# A nanobody on a metallo-beta-lactamase domain

The surface covered by this nanobody was a patch of strands and loops, with a largely hydrophobic middle and charged side chains around the rim. It belonged to metallo-beta-lactamase domain-containing protein 1-like isoform X2, from butterflies (Papilionoidea).

Target sequence: MCDIVVMYDGYSNLKNKHEMKANCSCTLIKGFHNIVVDTMTSWDRDKIILALKKEDLTVDDISYVISTHGHSDHIGNNNLFLKAKHIVGFSVSFKDDYYLHPFDEGEEFKINNNVKVIPTPGHTLTDVTVLVISNSKETVALTGRATVSFNIGKKKTFFFLFNLYFRNY

Starting nanobody: QVQLQESGGGLVQAGGSLRLSCAASGSIDSFVYMGWYRQAPGKQRELVAVILGGGPTYADSVKGRFTISRDNAKNTVYLQMDSLRPEDTAVYYCNAIEGDDELTTYWGQGTQVTVSS

The predicted pose of the binder on its target:
Amino acid sequence: MCDIVVMYDGYSNLKNKHEMKANCSCTLIKGFHNIVVDTMTSWDRDKIILALKKEDLTVDDISYVISTHGHSDHIGNNNLFLKAKHIVGFSVSFKDDYYLHPFDEGEEFKINNNVKVIPTPGHTLTDVTVLVISNSKETVALTGRATVSFNIGKKKTFFFLFNLYFRNY
Amino acid sequence: QVQLQESGGGLVQAGGSLRLSCAASGSIDSFVYMGWYRQAPGKQRELVAVILGGGPTYADSVKGRFTISRDNAKNTVYLQMDSLRPEDTAVYYCNAIEGDDELTTYWGQGTQVTVSS
């Protein structure tokens, strides 16, 4: 079972026709494996380190770093997590070793019985989503910009915040 | 265990339509992910459409032509395929992920779609 901590909520704000402010959500999954999903922009390094410290973790305690896709505001601090396996969209690697996982055939990447990475192409051809069963038995979908939580079988409340680039597309 | 069975495949002329159905042997209320994939001869299986949380997502090659939907009362997922092209010829598979105490993945056995020119 996993605890899910949204360390920072994503945002997007159009300032004018040619300019906007944007960032992804940055989420920690605490459990047998500690997992960070989306690492914000390069300028957010200290924010991530501080948020992990509040959870009694260091960057070296993270087993997986998952970027839902490869846009610059989702991968900005992947370089902090040198002991983790990196999943960036459909790309799975550790250092320069690449594991040719067949996401493009629809195959999921199973981390454990409660955490899966599934291919969900949308605003890129290689987007992934992290599905997590939390300690409260909720299934949570982490899509990069916002956490989507839903109760199965009775009540469904869904919303997506698409990445800035997708919405302008 | 839930079983998935696809139906609705067949032979159709280019520009035609088909509706694929994926019937589950039990309730789909606990399904958090439902998708359609296809595999053409000599090619790798590719994602066509999914329903996840906030709605459907489609592969670029089918956007505007295909529509995925679910009907919980009938325990069925649909793929409406319009404006079919010869390159849509493939075996179509449905899959689903159930979120309960754990995440469990189910796959159907596939249904053939053949689009003639």
């Amino acid at each position: 079972m996993c605890d899910i901590v949204v360390m920072y909520d994503g945002y997007s704000n159009l300032k004018n026709k040619h300019e906007m402010k944007a960032n992804c959500s940055c989420t920690l999954i605490k459990g047998f494996h500690n997992i960070v999903v989306d690492t914000m922009t390069s300028w957010d390094r200290d924010k991530i380190i501080l948020a992990l410290k509040k959870e009694d973790l260091t960057v070296d305690d993270i087993s997986y770093v998952i970027s839902t896709h490869g846009h610059s505001d989702h991968i900005g601090n992947n370089n902090l997590f040198l002991k983790a396996k990196h999943i960036v969209g459909f790309s799975v690697s550790f250092k320069d070793d690449y594991y040719l996982h067949p996401f493009d055939e629809g195959e999921e990447f199973k981390i454990n019985n409660n955490v899966k990475v599934i291919p969900t192409p949308g605003h890129t051809l290689t987007d992934v989503t992290v599905l997590v069963i939390s300690n409260s038995k909720e299934t949570v979908a982490l899509t990069g910009r916002a956490t989507v939580s839903f109760n199965i079988g009775k009540k469904k409340t869904f919303f997506f915040l698409f990445n800035l680039y997708f919405r302008n597309y | 265990q839930v079983q998935l069975q696809e139906s609705g495949g067949g032979l159709v002329q280019a520009g035609g339509s088909l509706r694929l159905s994926c019937a589950a042997s039990g309730s789909i209320d606990s399904f958090v992910y439902m998708g359609w994939y296809r595999q053409a001869p000599g090619k790798q299986r590719e994602l066509v459409a999914v329903i996840l949380g906030g709605g459907p997502t489609y592969a670029d090659s089918v956007k505007g032509r295909f529509t995925i939907s679910r009907d919980n009362a009938k325990n069925t997922v649909y793929l409406q395929m319009d404006s079919l092209r010869p390159e849509d010829t493939a075996v179509y598979y449905c899959n689903a992920i159930e979120g309960d105490d754990e995440l469990t993945t189910y796959w159907g056995q596939g249904t053939q779609v053949t689009v003639s020119s």

All structures and outcomes here were computed, and none was confirmed by experiment. Residues are numbered sequentially along each chain, without an antibody numbering scheme. Each variant was built on and compared with the parent sequence, meaning the best design up to that point.

## The binding loops across the target's strands

We began with S30L/Y33V/E102N/T105R. In CDR1, S30 grazed the target's I152 and Y33 rested on its I118. In CDR3, E102 hydrogen-bonded to the target's N113, and T105 to its E108 and K116.

This binder was predicted to be a far weaker hit than the parent sequence, and had no reliable pose. Losing an aromatic ring or placing arginine near the target's K116 could have hurt, but the four mutations could not be separated.

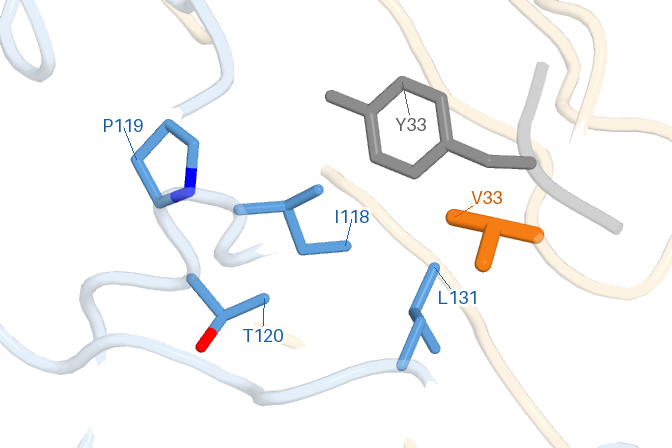
Y33V beside target I118, P119, T120 and L131, with the old side chain gray, the new one orange and the target blue. Only one of the repeated predictions is pictured each time, with dashes for its possible hydrogen bonds; the text goes by what most predictions agree on, which may be fewer bonds.

Next came G55I/T57S/G99A. In CDR2, G55 had no stable contact and T57 brushed the target's T120, P121 and G122, while G99 in CDR3 skimmed its I133, T139 and I152.

With these applied, predicted binding was enhanced, and the variant became the parent sequence. S57 settled against the target's T120 and P121, hydrogen-bonding to the P121 backbone. A99 rested on target T139, and I55 just reached target R145. The framework also gained hydrogen bonds to the target's backbone at D104 and E105, although CDR3 lost bonds to N113 and N114. Small side chains may have allowed a closer fit, but the credit was shared.

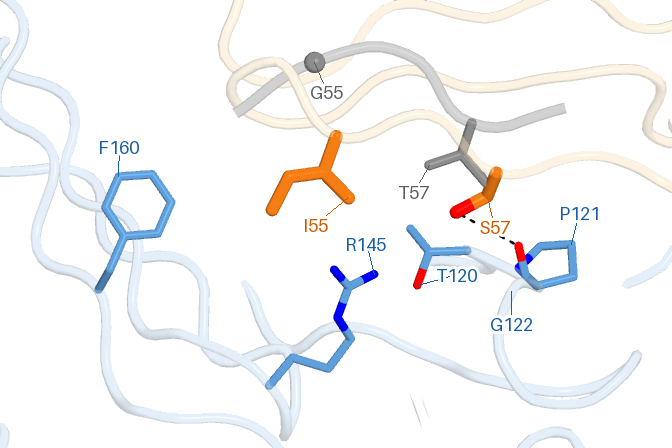
T57S and G55I with target T120, P121, G122 and R145.

V32Y/I55Y/T105K changed V32, which lay on the target's L131, T139 and F150, along with I55 near its R145 and T105, bonded to its E108 and K116.

Computationally, the set appeared to compromise binding severely, and no dependable pose emerged. The tyrosines may have been awkward to accommodate, and lysine may have been repelled by the target's K116.

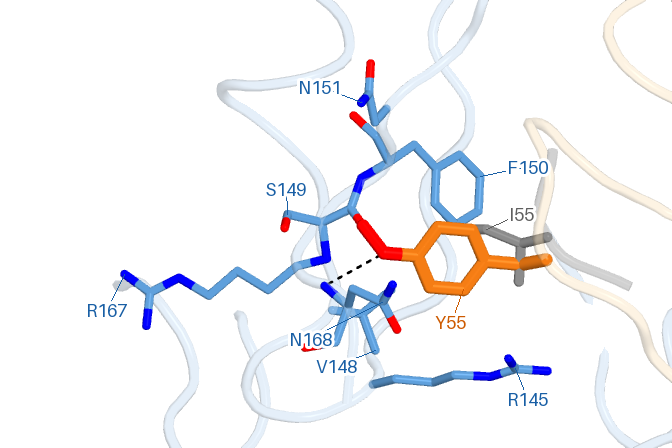
I55Y among target R145, V148, S149 and F150.

## CDR2 and the polar rim

In D29S/I55M/S57T/T104D, position 57, on the target's T120 and P121, returned to threonine. The other three residues made only glancing contacts with the target: D29 with G153 and K154, I55 with R145, and T104 with K116.

This variant was modelled as a worse binder than the parent sequence. M55 reached the target's F160 and F162, and T57 kept the bond to P121 while shifting from T120 toward G122. Neither S29 nor D104 of the binder held a contact. These changes did not clearly explain the decline.

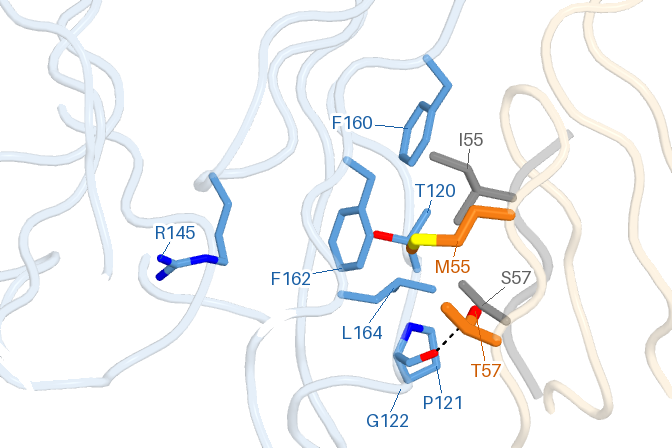
S57T and I55M with target T120, P121, G122, F160 and F162.

Y58Q/T105V replaced a tyrosine that brushed the target's P121 and the threonine bonded to its E108 and K116.

The resulting binder was a comparable hit in the prediction, so we kept the parent sequence. Q58 made no lasting contact, while V105 leaned on target E108 and the binder's E102 gained a backbone hydrogen bond to target K116. Valine has threonine's shape without its hydroxyl, suggesting that the hydrogen bonds at 105 were dispensable here.

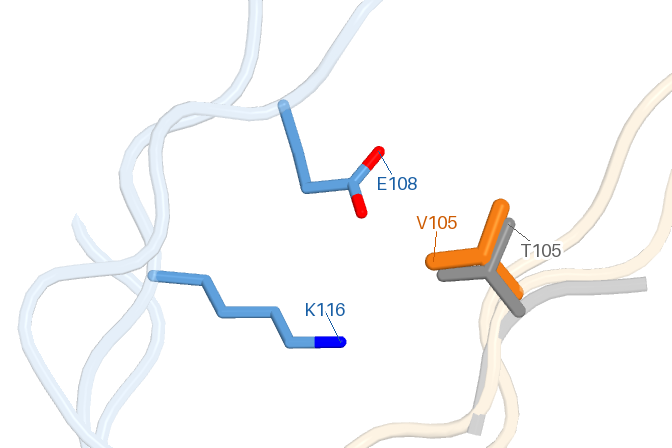
T105V beside target E108 and K116.

## The hydrophobic middle and its edges

V32W/T104W put tryptophans in place of V32, on the target's L131, T139 and F150, and T104, at the fringe of its K116.

With this pair applied, binding was expected to be greatly reduced, and the placement was uncertain. Either large ring could have disturbed the way the loops met the surface.

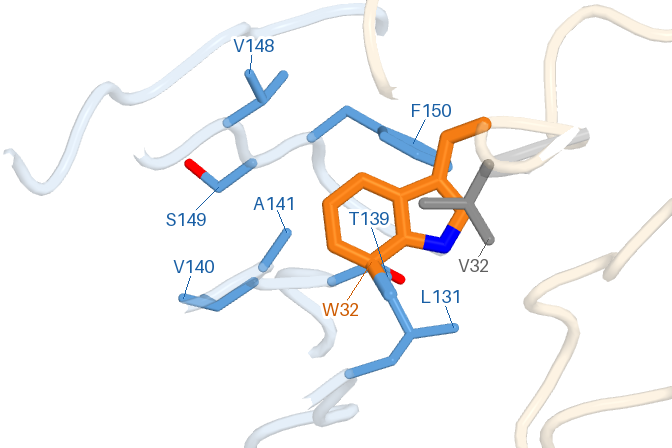
V32W with target L131, T139, A141 and F150.

Then came F31L/S57D/L103K/T104I. F31 had no persistent contact, S57 bonded to the target's P121, and T104 grazed its K116. L103 nestled among the target's K116, L131 and I133, with a backbone hydrogen bond to K116.

In the calculation, these mutations appeared to undermine binding badly, leaving no trustworthy pose. Plausibly, lysine brought an unwelcome charge into a greasy site, or aspartate suited the target's backbone carbonyls poorly.

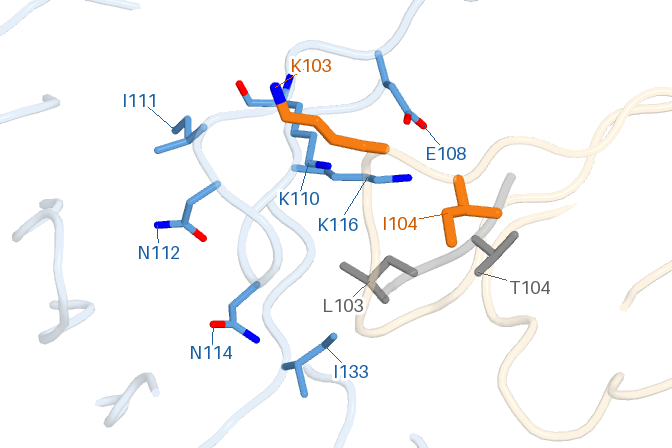
L103K and T104I laid onto the parent's pose, near target E108, N114, K116 and I133.

S30Q/V32S/Y33L/G53N altered both residues resting on the central patch: V32, on the target's L131, T139 and F150, and Y33, on its I118 and T120 with a hydrogen bond to the P119 backbone. S30 brushed target G153, and G53 brushed target V148 and F150.

This variant was predicted to be a much worse binder, with no settled pose. Serine offers less hydrophobic surface than valine, and leucine cannot make tyrosine's side-chain hydrogen bond, so either might have contributed.

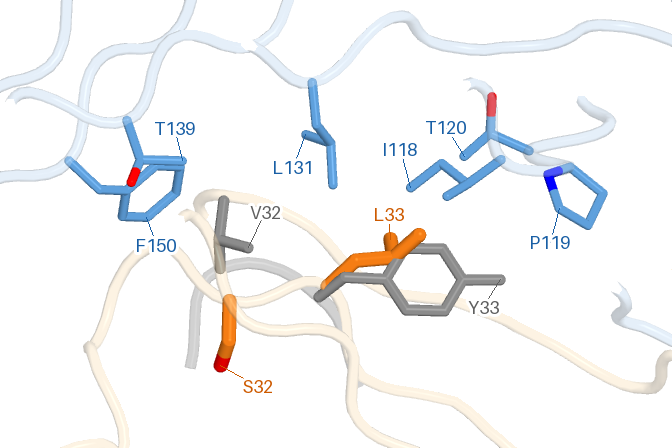
Y33L and V32S laid onto the parent's pose, with target I118, P119, T120, L131, T139 and F150.

V32T/V50I was chemically subtler. V32 sat on that same hydrophobic patch, and V50 lay against the target's T120.

The binder was computed to be a far weaker hit, and could not be placed reliably. A hydroxyl against nonpolar neighbors, or an extra carbon in a tight spot, may have been enough.

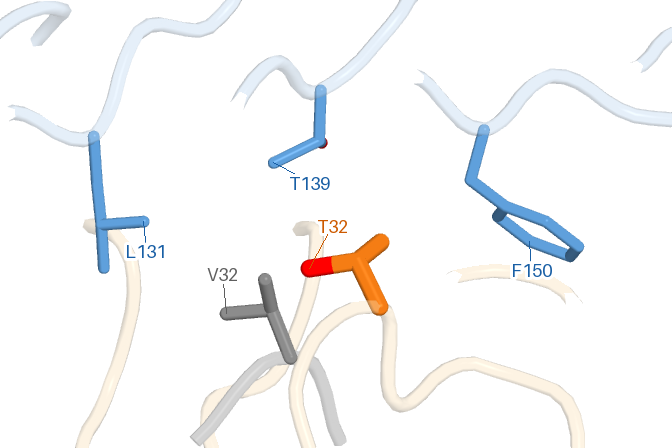
V32T facing target L131, T139 and F150.

S57V/I97V changed the serine bonded to the target's P121 and the isoleucine lying on its I118 and L131.

With both applied, modelled binding was sharply reduced and the pose was unresolved. Valine lacks the hydroxyl that serine and threonine offered at 57, and at 97 it may have left a gap.

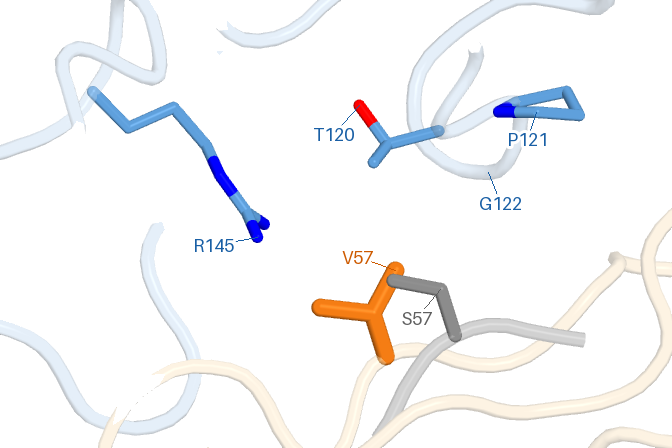
S57V beside target T120, P121, G122 and R145.

## Where CDR1 and CDR3 met the target

S30H/D100G involved two light contacts, S30 with the target's G153 and D100 with its I133.

The pair appeared to boost predicted binding and was carried into the parent sequence. H30 lay against target I152, while G100 still only skimmed I133. The binder's D101 and E102 regained hydrogen bonds to the target's N114 and N113, though S57 slipped off its T120. Histidine's reach may have helped, as may glycine's freedom to let CDR3 relax.

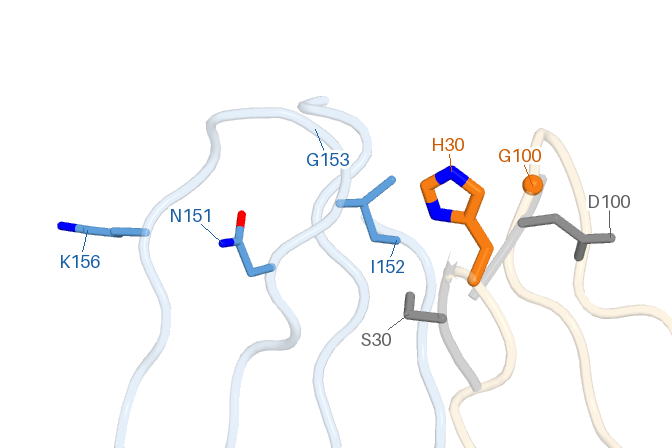
S30H and D100G, with target N151, I152, G153 and K156.

In H30N/F31M/G54T/I97L, H30 had been on the target's I152 and I97 on its L131, while F31 and G54 had no regular partners.

This variant was a better binder in the prediction and became the parent sequence. N30 and L97 kept their predecessors' contacts, and M31 and T54 made no stable ones. S57 gained packing on target P121, while D101 lost its salt bridge to target K137. The contacts left the improvement largely unexplained.

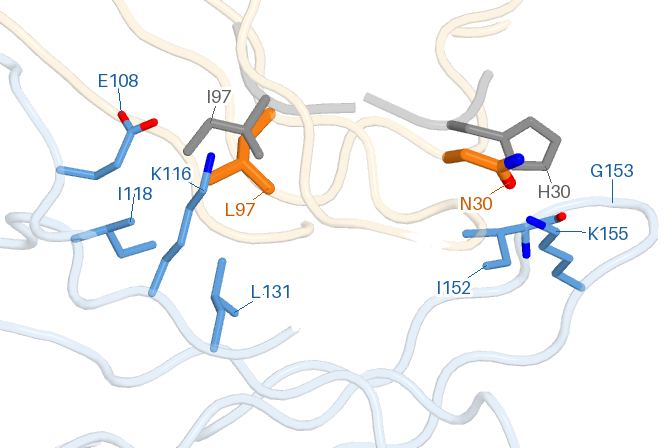
I97L and H30N with target I118, L131, I152 and G153.

V32W/E102T replaced V32, now resting on the target's F150, and E102, against its N113.

This binder was expected to be a far weaker hit. W32 spread across the target's L131, T139 and F150, T102 stayed on N113, and the salt bridge to K137 returned. However, Y33 lost its hold on the target's P119 and T120, and framework R45 lost its bond to target E105. The ring may have found room by displacing the binder, despite new CDR2 hydrogen bonds to the target's T120 and P121.

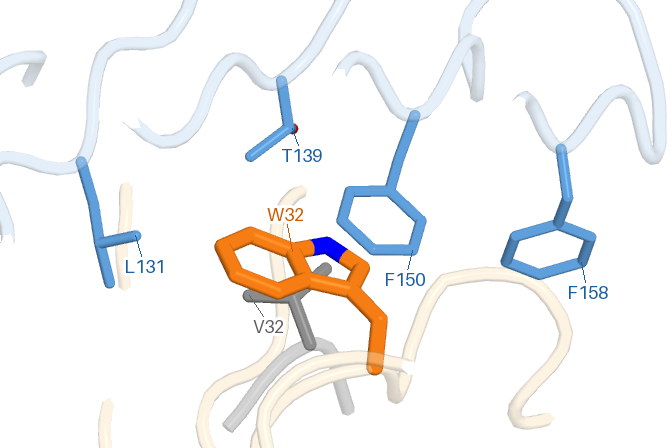
V32W against target L131, T139, F150 and F158.

## The loops around target T139 and A141

G53P/A99P introduced prolines at G53, which grazed the target's F150, and A99, which rested on its T139.

With these applied, predicted binding was greatly reduced, without a credible pose. Proline restricts the backbone and removes its amide hydrogen, which either loop may have tolerated poorly.

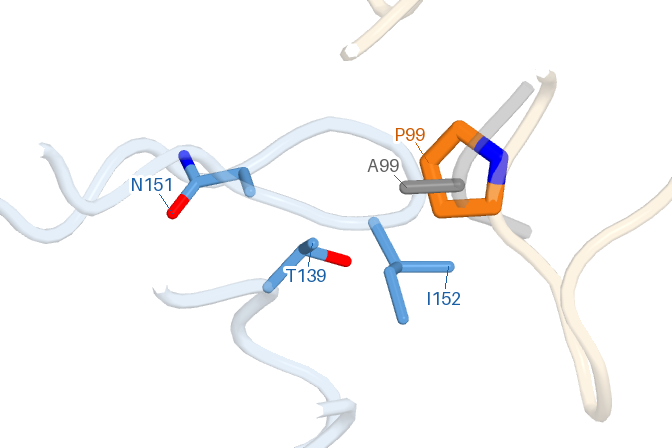
A99P near target T139, N151 and I152.

L52W/I55T changed L52, seated on the target's T129 and A141, and I55, which brushed its V148.

In the model, the pair appeared to compromise binding heavily, and no convincing pose was found. Tryptophan may have been too large for leucine's seat, though threonine's part was unknown.

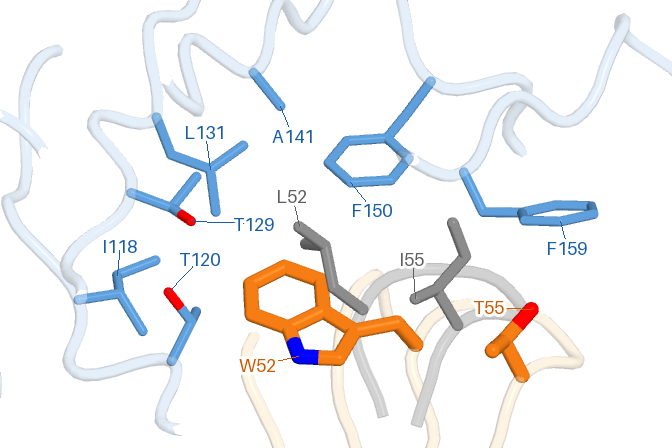
L52W and I55T with target T129, L131, A141 and F150.

## What this surface favored

The best design overall came from the H30N/F31M/G54T/I97L variant and carried S30N/F31M/G54T/G55I/T57S/I97L/G99A/D100G relative to the start. It was predicted to bind far better than the starting nanobody, with moderate confidence in its interface.

Final nanobody: QVQLQESGGGLVQAGGSLRLSCAASGSIDNMVYMGWYRQAPGKQRELVAVILGTIPSYADSVKGRFTISRDNAKNTVYLQMDSLRPEDTAVYYCNALEAGDELTTYWGQGTQVTVSS

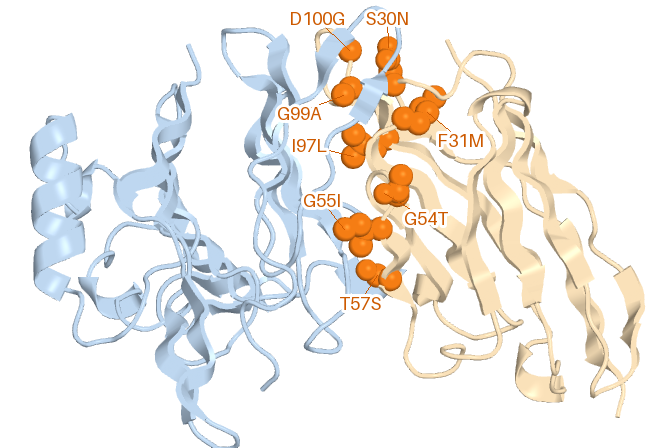
The final complex, with the target pale blue, the binder pale orange and side chains that differ from the start as orange spheres.

The predictions favored modest hydrophobic side chains over the target's middle: the binder's V32 on F150, L52 on T129 and A141, L97 on L131, A99 on T139, and L103 on L131 and I133. They also favored binder groups that could bond to the target's backbone, namely Y33 to P119, S57 to P121, and the main chain of L103 to N113. At the rim, the binder's N30 covered I152, and its framework Y37, Q44, R45 and L47 held the stretch from D104 to G106. Position 105 accepted threonine or valine.

The predictions disfavored variants with any tested replacement of V32 or Y33, tryptophan at 52, aspartate or valine at 57, positive charge at 103 or 105, or prolines at 53 and 99. Because mutations always came in groups, these preferences remained inferences about individual positions.